# Substitutions in a minibinder for a Rheinheimera STAS/SEC14 protein

The target is a STAS/SEC14 domain-containing protein from Rheinheimera.

Target sequence: MKDAKPAYELCLEQQTLWVRAIGVWTSRDIREYIGDFRDIVQPIIDRPWALVLDVRDWQTSPKEIFAGVTDNSNWCVQHGLAHVIALLPADHVIGWQFLKATAIEMPDALVRQRADTADEARRNLFAAGFLEVNVLPEDQKTG

Starting binder sequence: SIIAFILSRFPNAYVIIRRDGDRWEIYLGDPRTRRIRIRIIIERERSGIRVTLRRERERLRRR

All structures and binding outcomes here are computed predictions, untested by experiment.

## 1. Val15Ile/Arg34Phe

In the starting binder, the first parent, strand residue Val15 shares a backbone hydrogen bond with target Leu12 and packs against Leu12 and Ile40. Loop residue Arg34 forms a salt bridge with target Glu13 and hydrogen-bonds to the backbone of Val135 and Leu136.

Predicted affinity is much lower. Ile15 loses target Ile40, while Phe34 packs into the site but cannot make arginine's polar bonds. Either change could be responsible.

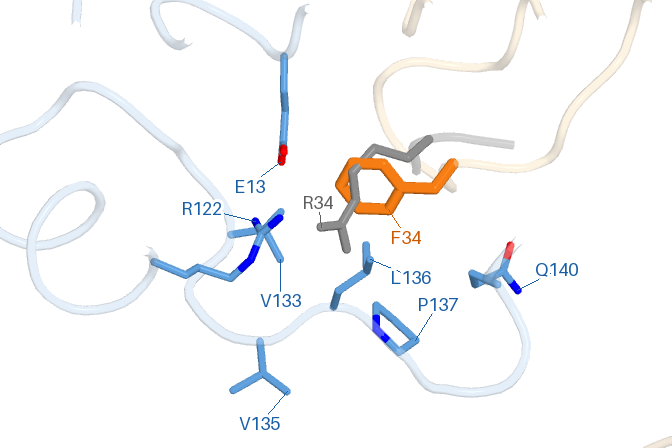
Arg34Phe near target Glu13, Val135 and Leu136, with the old side chain gray, the new one orange and target residues blue. Throughout, dashed lines are the polar contacts of just the one model drawn; the description keeps to bonds found in a majority of the models.

## 2. Ala4Lys/Arg19Ile

Ala4, in the binder's first helix, rests on target Asp39. Strand residue Arg19 packs on target Tyr8 and pairs with Glu32.

Computed binding drops sharply. The binder sits differently, and neither new residue holds a steady contact. The lost salt bridge is a plausible cause, though Lys4 may contribute.

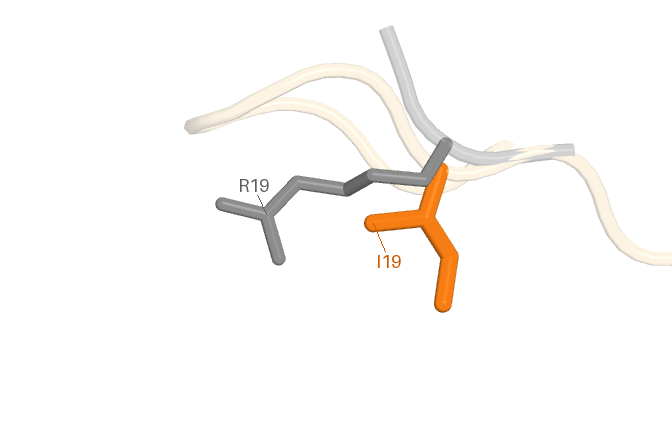
Arg19Ile, with the old binder overlaid on the new pose and no target residue near enough to draw.

## 3. Ala13Ile/Tyr14Arg

The binder's loop residue Ala13 grazes target Leu12, and Tyr14, on the first strand, lies against target Cys11 and Glu13.

The predicted effect is strongly negative, and no reliable pose emerges. Crowding in the loop or loss of the aromatic ring could explain it.

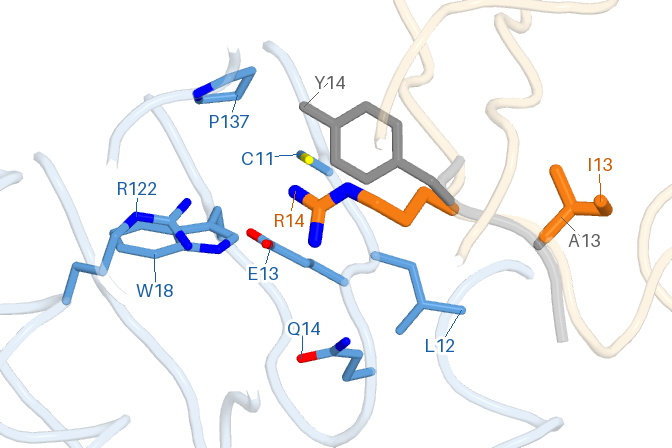
Ala13Ile/Tyr14Arg laid onto the parent's pose, near target Cys11, Leu12 and Glu13.

## 4. Arg32Tyr/Arg34Met

These binder loop arginines form salt bridges, Arg32 with target Glu132 and Arg34 with target Glu13.

Predicted binding is far weaker, and the binder's placement becomes uncertain. Neutral side chains probably leave both glutamates without a charged partner.

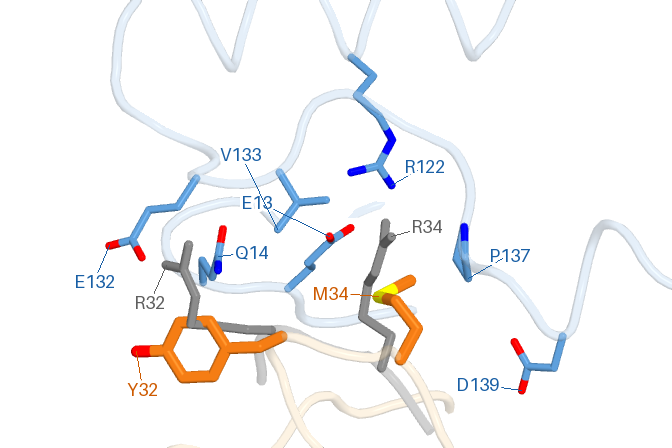
Arg32Tyr/Arg34Met laid onto the parent's pose, near target Glu13 and Glu132.

## 5. Ala13Val/Ile16Lys

Binder Ala13 lightly brushes target Leu12, while strand residue Ile16 packs against target Glu9 and Cys11.

The design scores far below the parent and has no dependable pose. Lysine may cover Cys11 poorly, or a branched residue at position 13 may strain the loop.

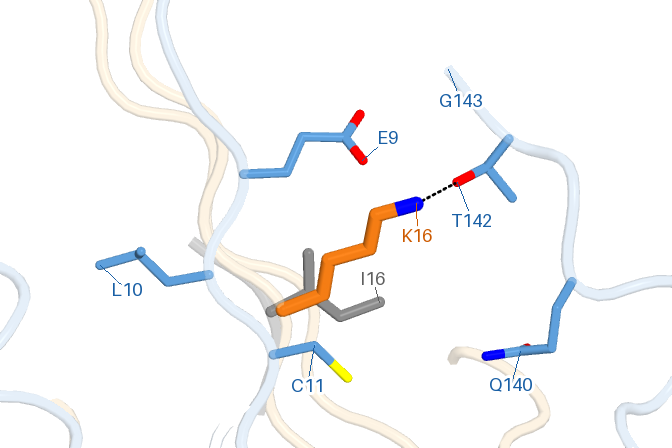
Ile16Lys near target Glu9, Leu10 and Cys11.

## 6. Pro11Arg

Pro11 lies in the loop before the binder's first strand and has no lasting target contact.

Even so, predicted affinity is much lower. Arg11 also finds no partner, and binder Arg34 stops packing on target Glu13. Proline's rigidity may help position the strand, but the contacts explain little.

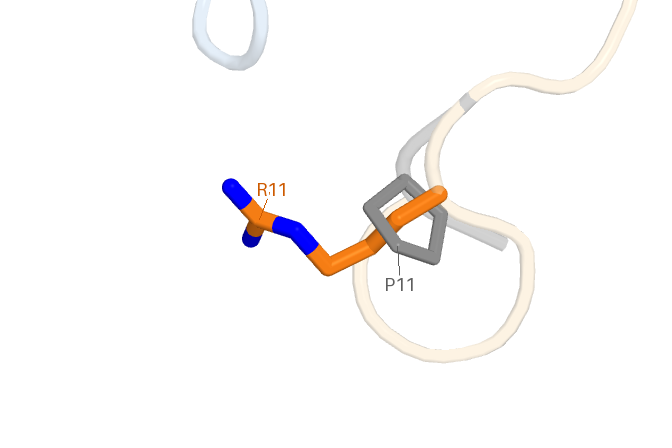
Pro11Arg, with no target residue near enough to draw.

## 7. Tyr14Leu/Arg19Ala

On the binder's first strand, Tyr14 covers target Cys11 and Glu13, and Arg19 engages target Tyr8 and Glu32.

Computed binding goes down steeply. The pose changes, leaving both new residues without stable contacts. Removing a ring and a charge together probably loosens the strand at both ends.

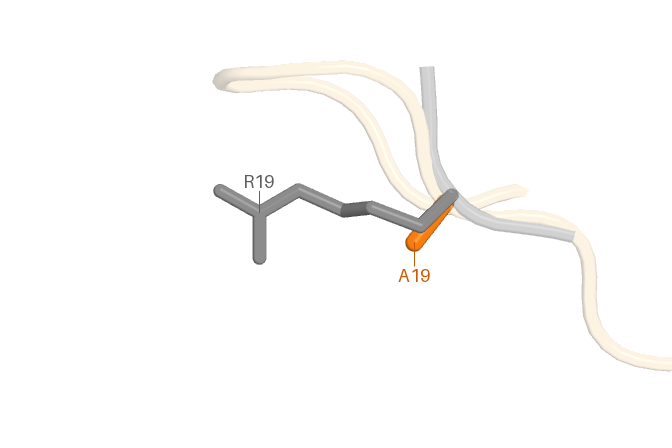
Arg19Ala, with the old binder overlaid on the new pose and no target residue near enough to draw.

## 8. Pro11Ala/Arg34Trp

Binder Pro11 makes no steady contact, whereas Arg34 bonds to target Glu13 and the backbone of the target's C-terminal loop.

The predicted effect is heavily negative, with no trustworthy pose. Tryptophan lacks arginine's charge, and alanine lacks proline's stiffness, so both may matter.

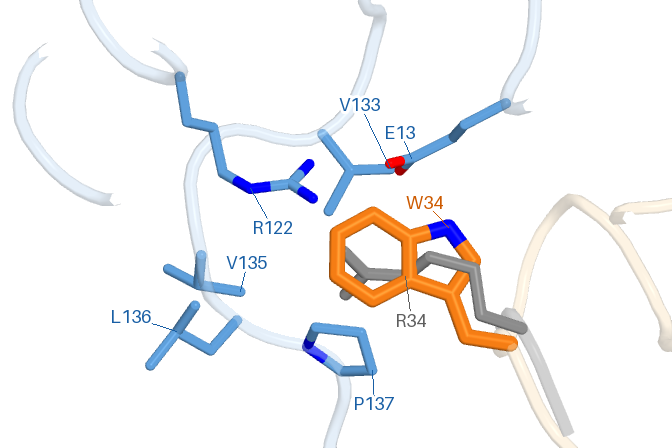
Arg34Trp laid onto the parent's pose, near target Glu13, Val135 and Leu136.

## 9. Arg34Met

Besides its polar bonds, binder Arg34 packs on target Val133 and Pro137, close to the like-charged Arg122.

Predicted binding is much weaker, and the pose is unresolved. This substitution alone is enough for a large loss. Methionine offers length and flexibility, which suggests that the site depends on arginine's charge and hydrogen-bond donors.

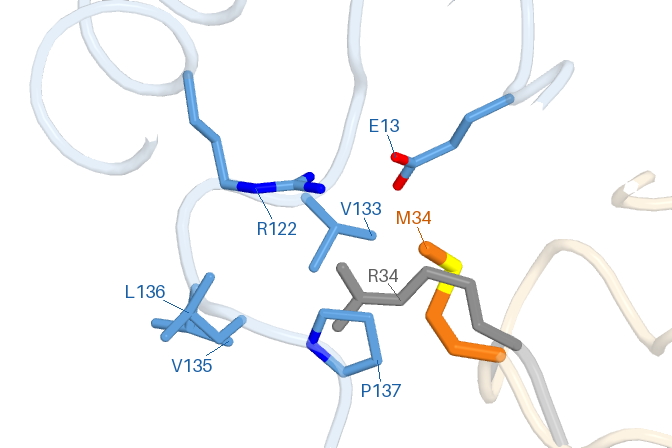
Arg34Met laid onto the parent's pose, near target Glu13, Arg122, Val133 and Pro137.

## 10. Ala4Leu

The small methyl group of binder Ala4 touches Asp39 on a target helix.

Predicted affinity is higher, and this design becomes the parent. Leu4 reaches target Gln42 as well as Asp39. Binder Ile3, Leu7 and Arg32 also gain packing on target Asp36, Pro43 and Val133, respectively. The longer side chain appears to seat the two helices together more fully.

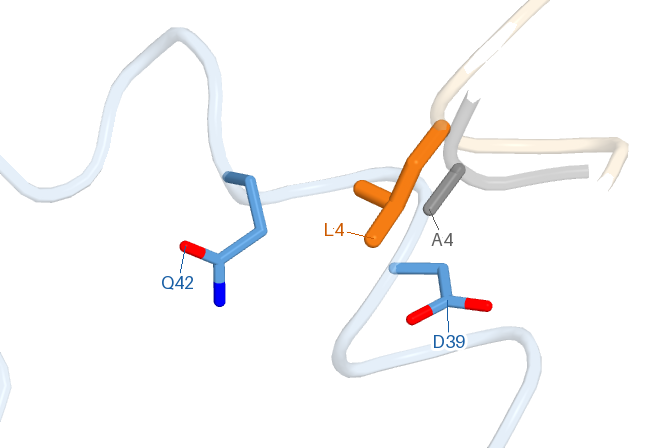
Ala4Leu near target Asp39 and Gln42.

## 11. Ile16Leu/Arg19Lys

Binder Ile16 packs on target Glu9 and Cys11. In this parent, Arg19 has backbone hydrogen bonds to target Ala7 and Tyr8, and salt bridges to Glu32 and Asp36.

Computed binding goes up, and both substitutions join Leu4 in the new parent. Leu16 keeps target Cys11 and trades Glu9 for Asp139. Lys19 retains the backbone bonds and the Glu32 bridge but gives up Asp36. Binder Tyr14 now packs on target Pro137 and hydrogen-bonds to Asp139, while Trp24 packs on target Glu32. Closer engagement of the target's tail may explain the gain, though neither substitution can be credited separately.

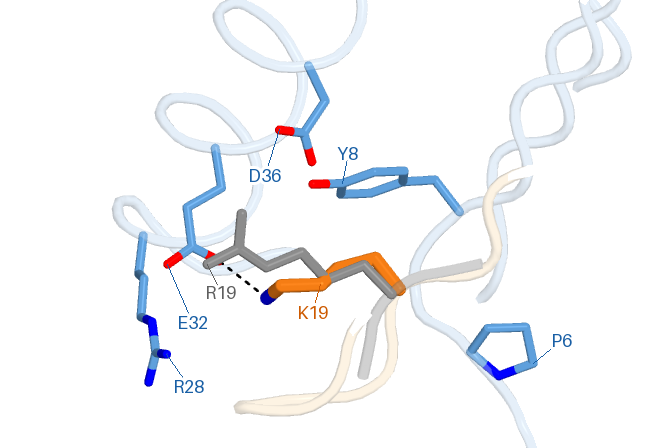
Arg19Lys near target Tyr8, Glu32 and Asp36.

## 12. Val15Ile/Trp24Arg

Binder Val15 packs on target Ile40. Trp24, on the second strand, lies against target Glu32 and hydrogen-bonds to Asp36.

This design scores well below the parent in predicted binding, a large loss. Ile15 packs on target Leu12 instead of Ile40. Arg24 gains a salt bridge to target Asp36 but leaves Glu32, and binder Arg32 loses target Val133. The added charge pair apparently cannot offset the disturbed packing.

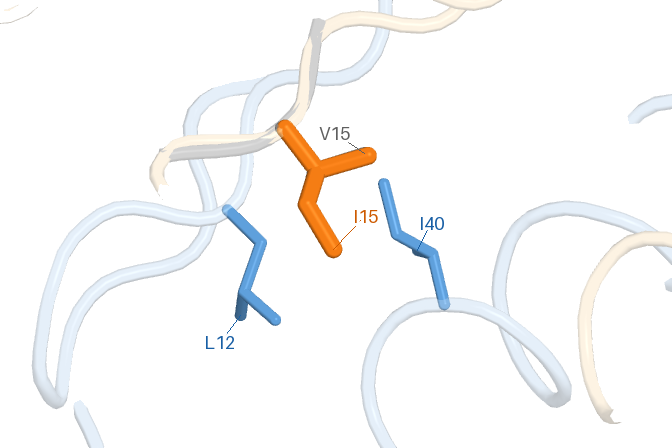
Val15Ile near target Leu12 and Ile40.

## 13. Leu4Arg

The parent's Leu4 spans target Asp39 and Gln42.

Predicted affinity is about the same, so leucine stays. Arg4 keeps this packing and adds a salt bridge to Asp39. Reach seems to matter more than charge here, perhaps because water competes for the charged groups.

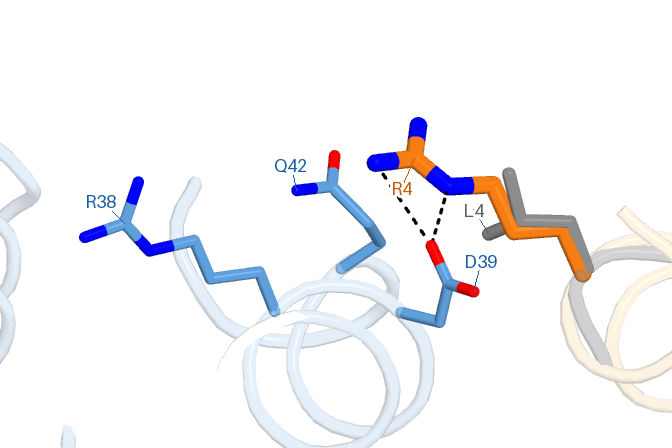
Leu4Arg near target Arg38, Asp39 and Gln42.

## 14. Leu7Gln

Leu7, on the binder's first helix, meets the nonpolar target residues Ile40 and Pro43.

Predicted binding is far weaker. Gln7 still touches both and hydrogen-bonds to the backbone of Ile40, and binder Ile3 gains contact with Ile40 too. Burying a polar amide on this hydrophobic patch probably costs more than the new bond repays.

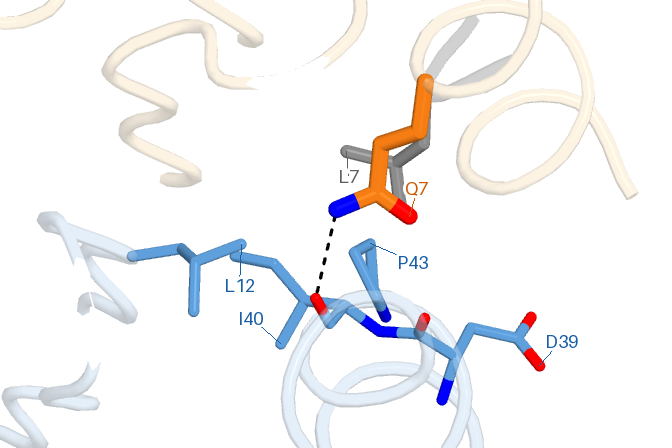
Leu7Gln near target Ile40 and Pro43.

## 15. Leu4Arg/Asp22Asn

Binder Leu4 packs on target Asp39 and Gln42, and loop residue Asp22 forms a salt bridge with target Arg28.

The predicted effect is neutral, and the parent is kept. Arg4 again pairs with target Asp39, while Asn22 hydrogen-bonds to Arg28. Since Leu4Arg alone changes little, the charge at position 22 looks dispensable.

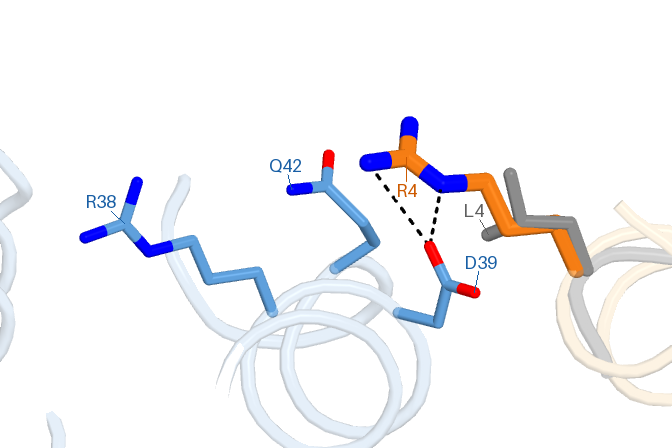
Leu4Arg near target Asp39 and Gln42.

## 16. Asp20Arg

Asp20, on the binder's first strand, packs against target Pro6.

Computed binding holds roughly steady, and the substitution is not retained. Arg20 keeps Pro6 and hydrogen-bonds to the backbone of target Ala4, while binder Trp24 loses its packing on target Glu32. This position seems to accept either charge.

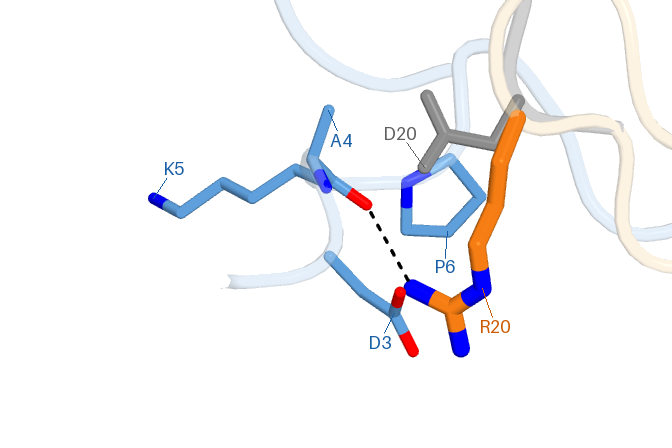
Asp20Arg near target Ala4, Lys5 and Pro6.

## 17. Arg44Gln

Arg44, on the binder's third strand, sits near the like-charged target Arg28.

The design scores level with the parent, which is kept. Gln44 only skims Arg28, and the repulsion it removes was probably minor.

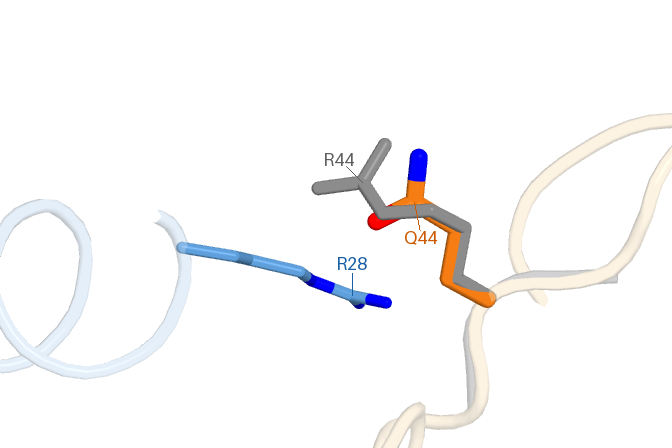
Arg44Gln near target Arg28.

## 18. Ile36Gly

Binder Ile36 lies in a loop and has no persistent target contact.

Predicted affinity is lower. Gly36 has none either, and binder Arg34 gains packing on target Glu13, so contacts do not explain the loss. Glycine may make the loop near Arg34 too flexible.

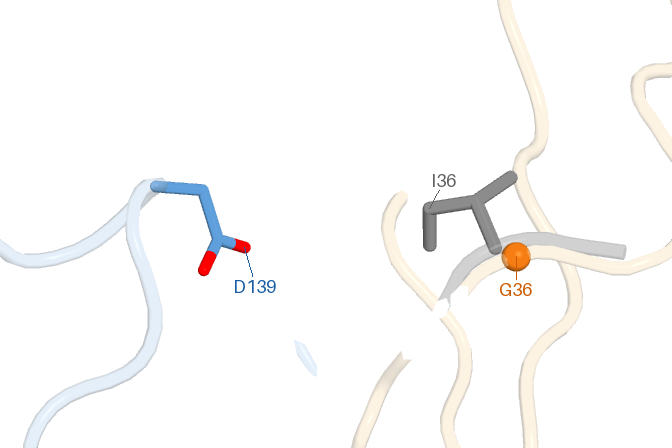
Ile36Gly near target Asp139.

## 19. Val15Ile/Ile49Asp

Binder Val15 bonds to the backbone of target Leu12 and packs on Ile40. Ile49, on the fourth strand, makes no steady target contact.

Computed binding goes down. Ile15 keeps both contacts and adds packing on Leu12, while Asp49 stays clear of the target, so no lost contact accounts for this. Aspartate may destabilize the binder's sheet, or isoleucine may crowd position 15.

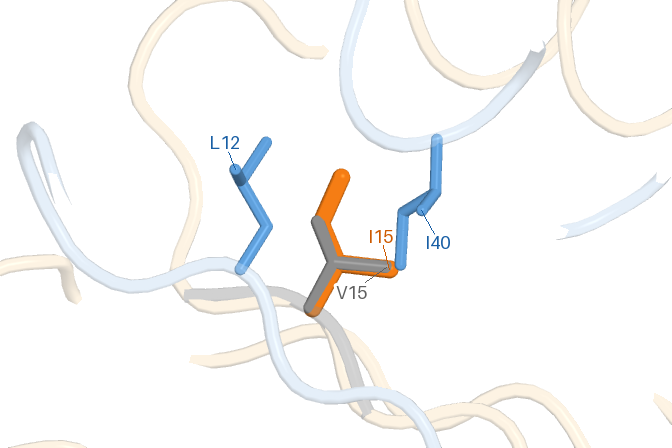
Val15Ile beside target Leu12 and Ile40.

## What the predictions favor

The best design is number 11, carrying Ala4Leu/Ile16Leu/Arg19Lys. It has a confidently modelled interface and stronger predicted binding than the starting binder.

Final sequence: SIILFILSRFPNAYVLIRKDGDRWEIYLGDPRTRRIRIRIIIERERSGIRVTLRRERERLRRR

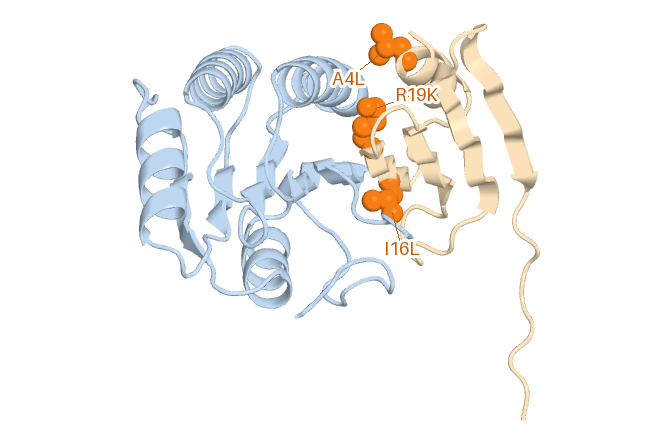
The final complex, with the target pale blue, the binder pale orange and side chains that differ from the start as orange spheres.

The predictions favor a binder strand that pairs with the target's strand, through backbone bonds from positions 15, 17 and 19 to target Leu12, Leu10 and Ala7/Tyr8. Along it, the best design has aromatic Tyr14 and aliphatic Leu16 over target Cys11, and positive residues at 18 and 19 facing target Glu9 and Glu32. The evidence for positions 14, 16 and 19 comes only from paired substitutions.

On the binder's helix, the predictions favor hydrophobic leucine at position 7 against target Ile40 and Pro43, and a side chain at position 4 long enough to reach Gln42, either leucine or arginine. In the loop, they favor arginine at 34 for target Glu13 and the nearby backbone.

The changes to avoid are a polar residue at 7, a nonpolar one at 34, and replacements such as Pro11Arg and Ile36Gly that may disturb loop shape. Val15Ile appears only in designs with weaker predicted binding, though never alone. Changing the charge at binder positions 20, 22 or 44 brings no predicted gain.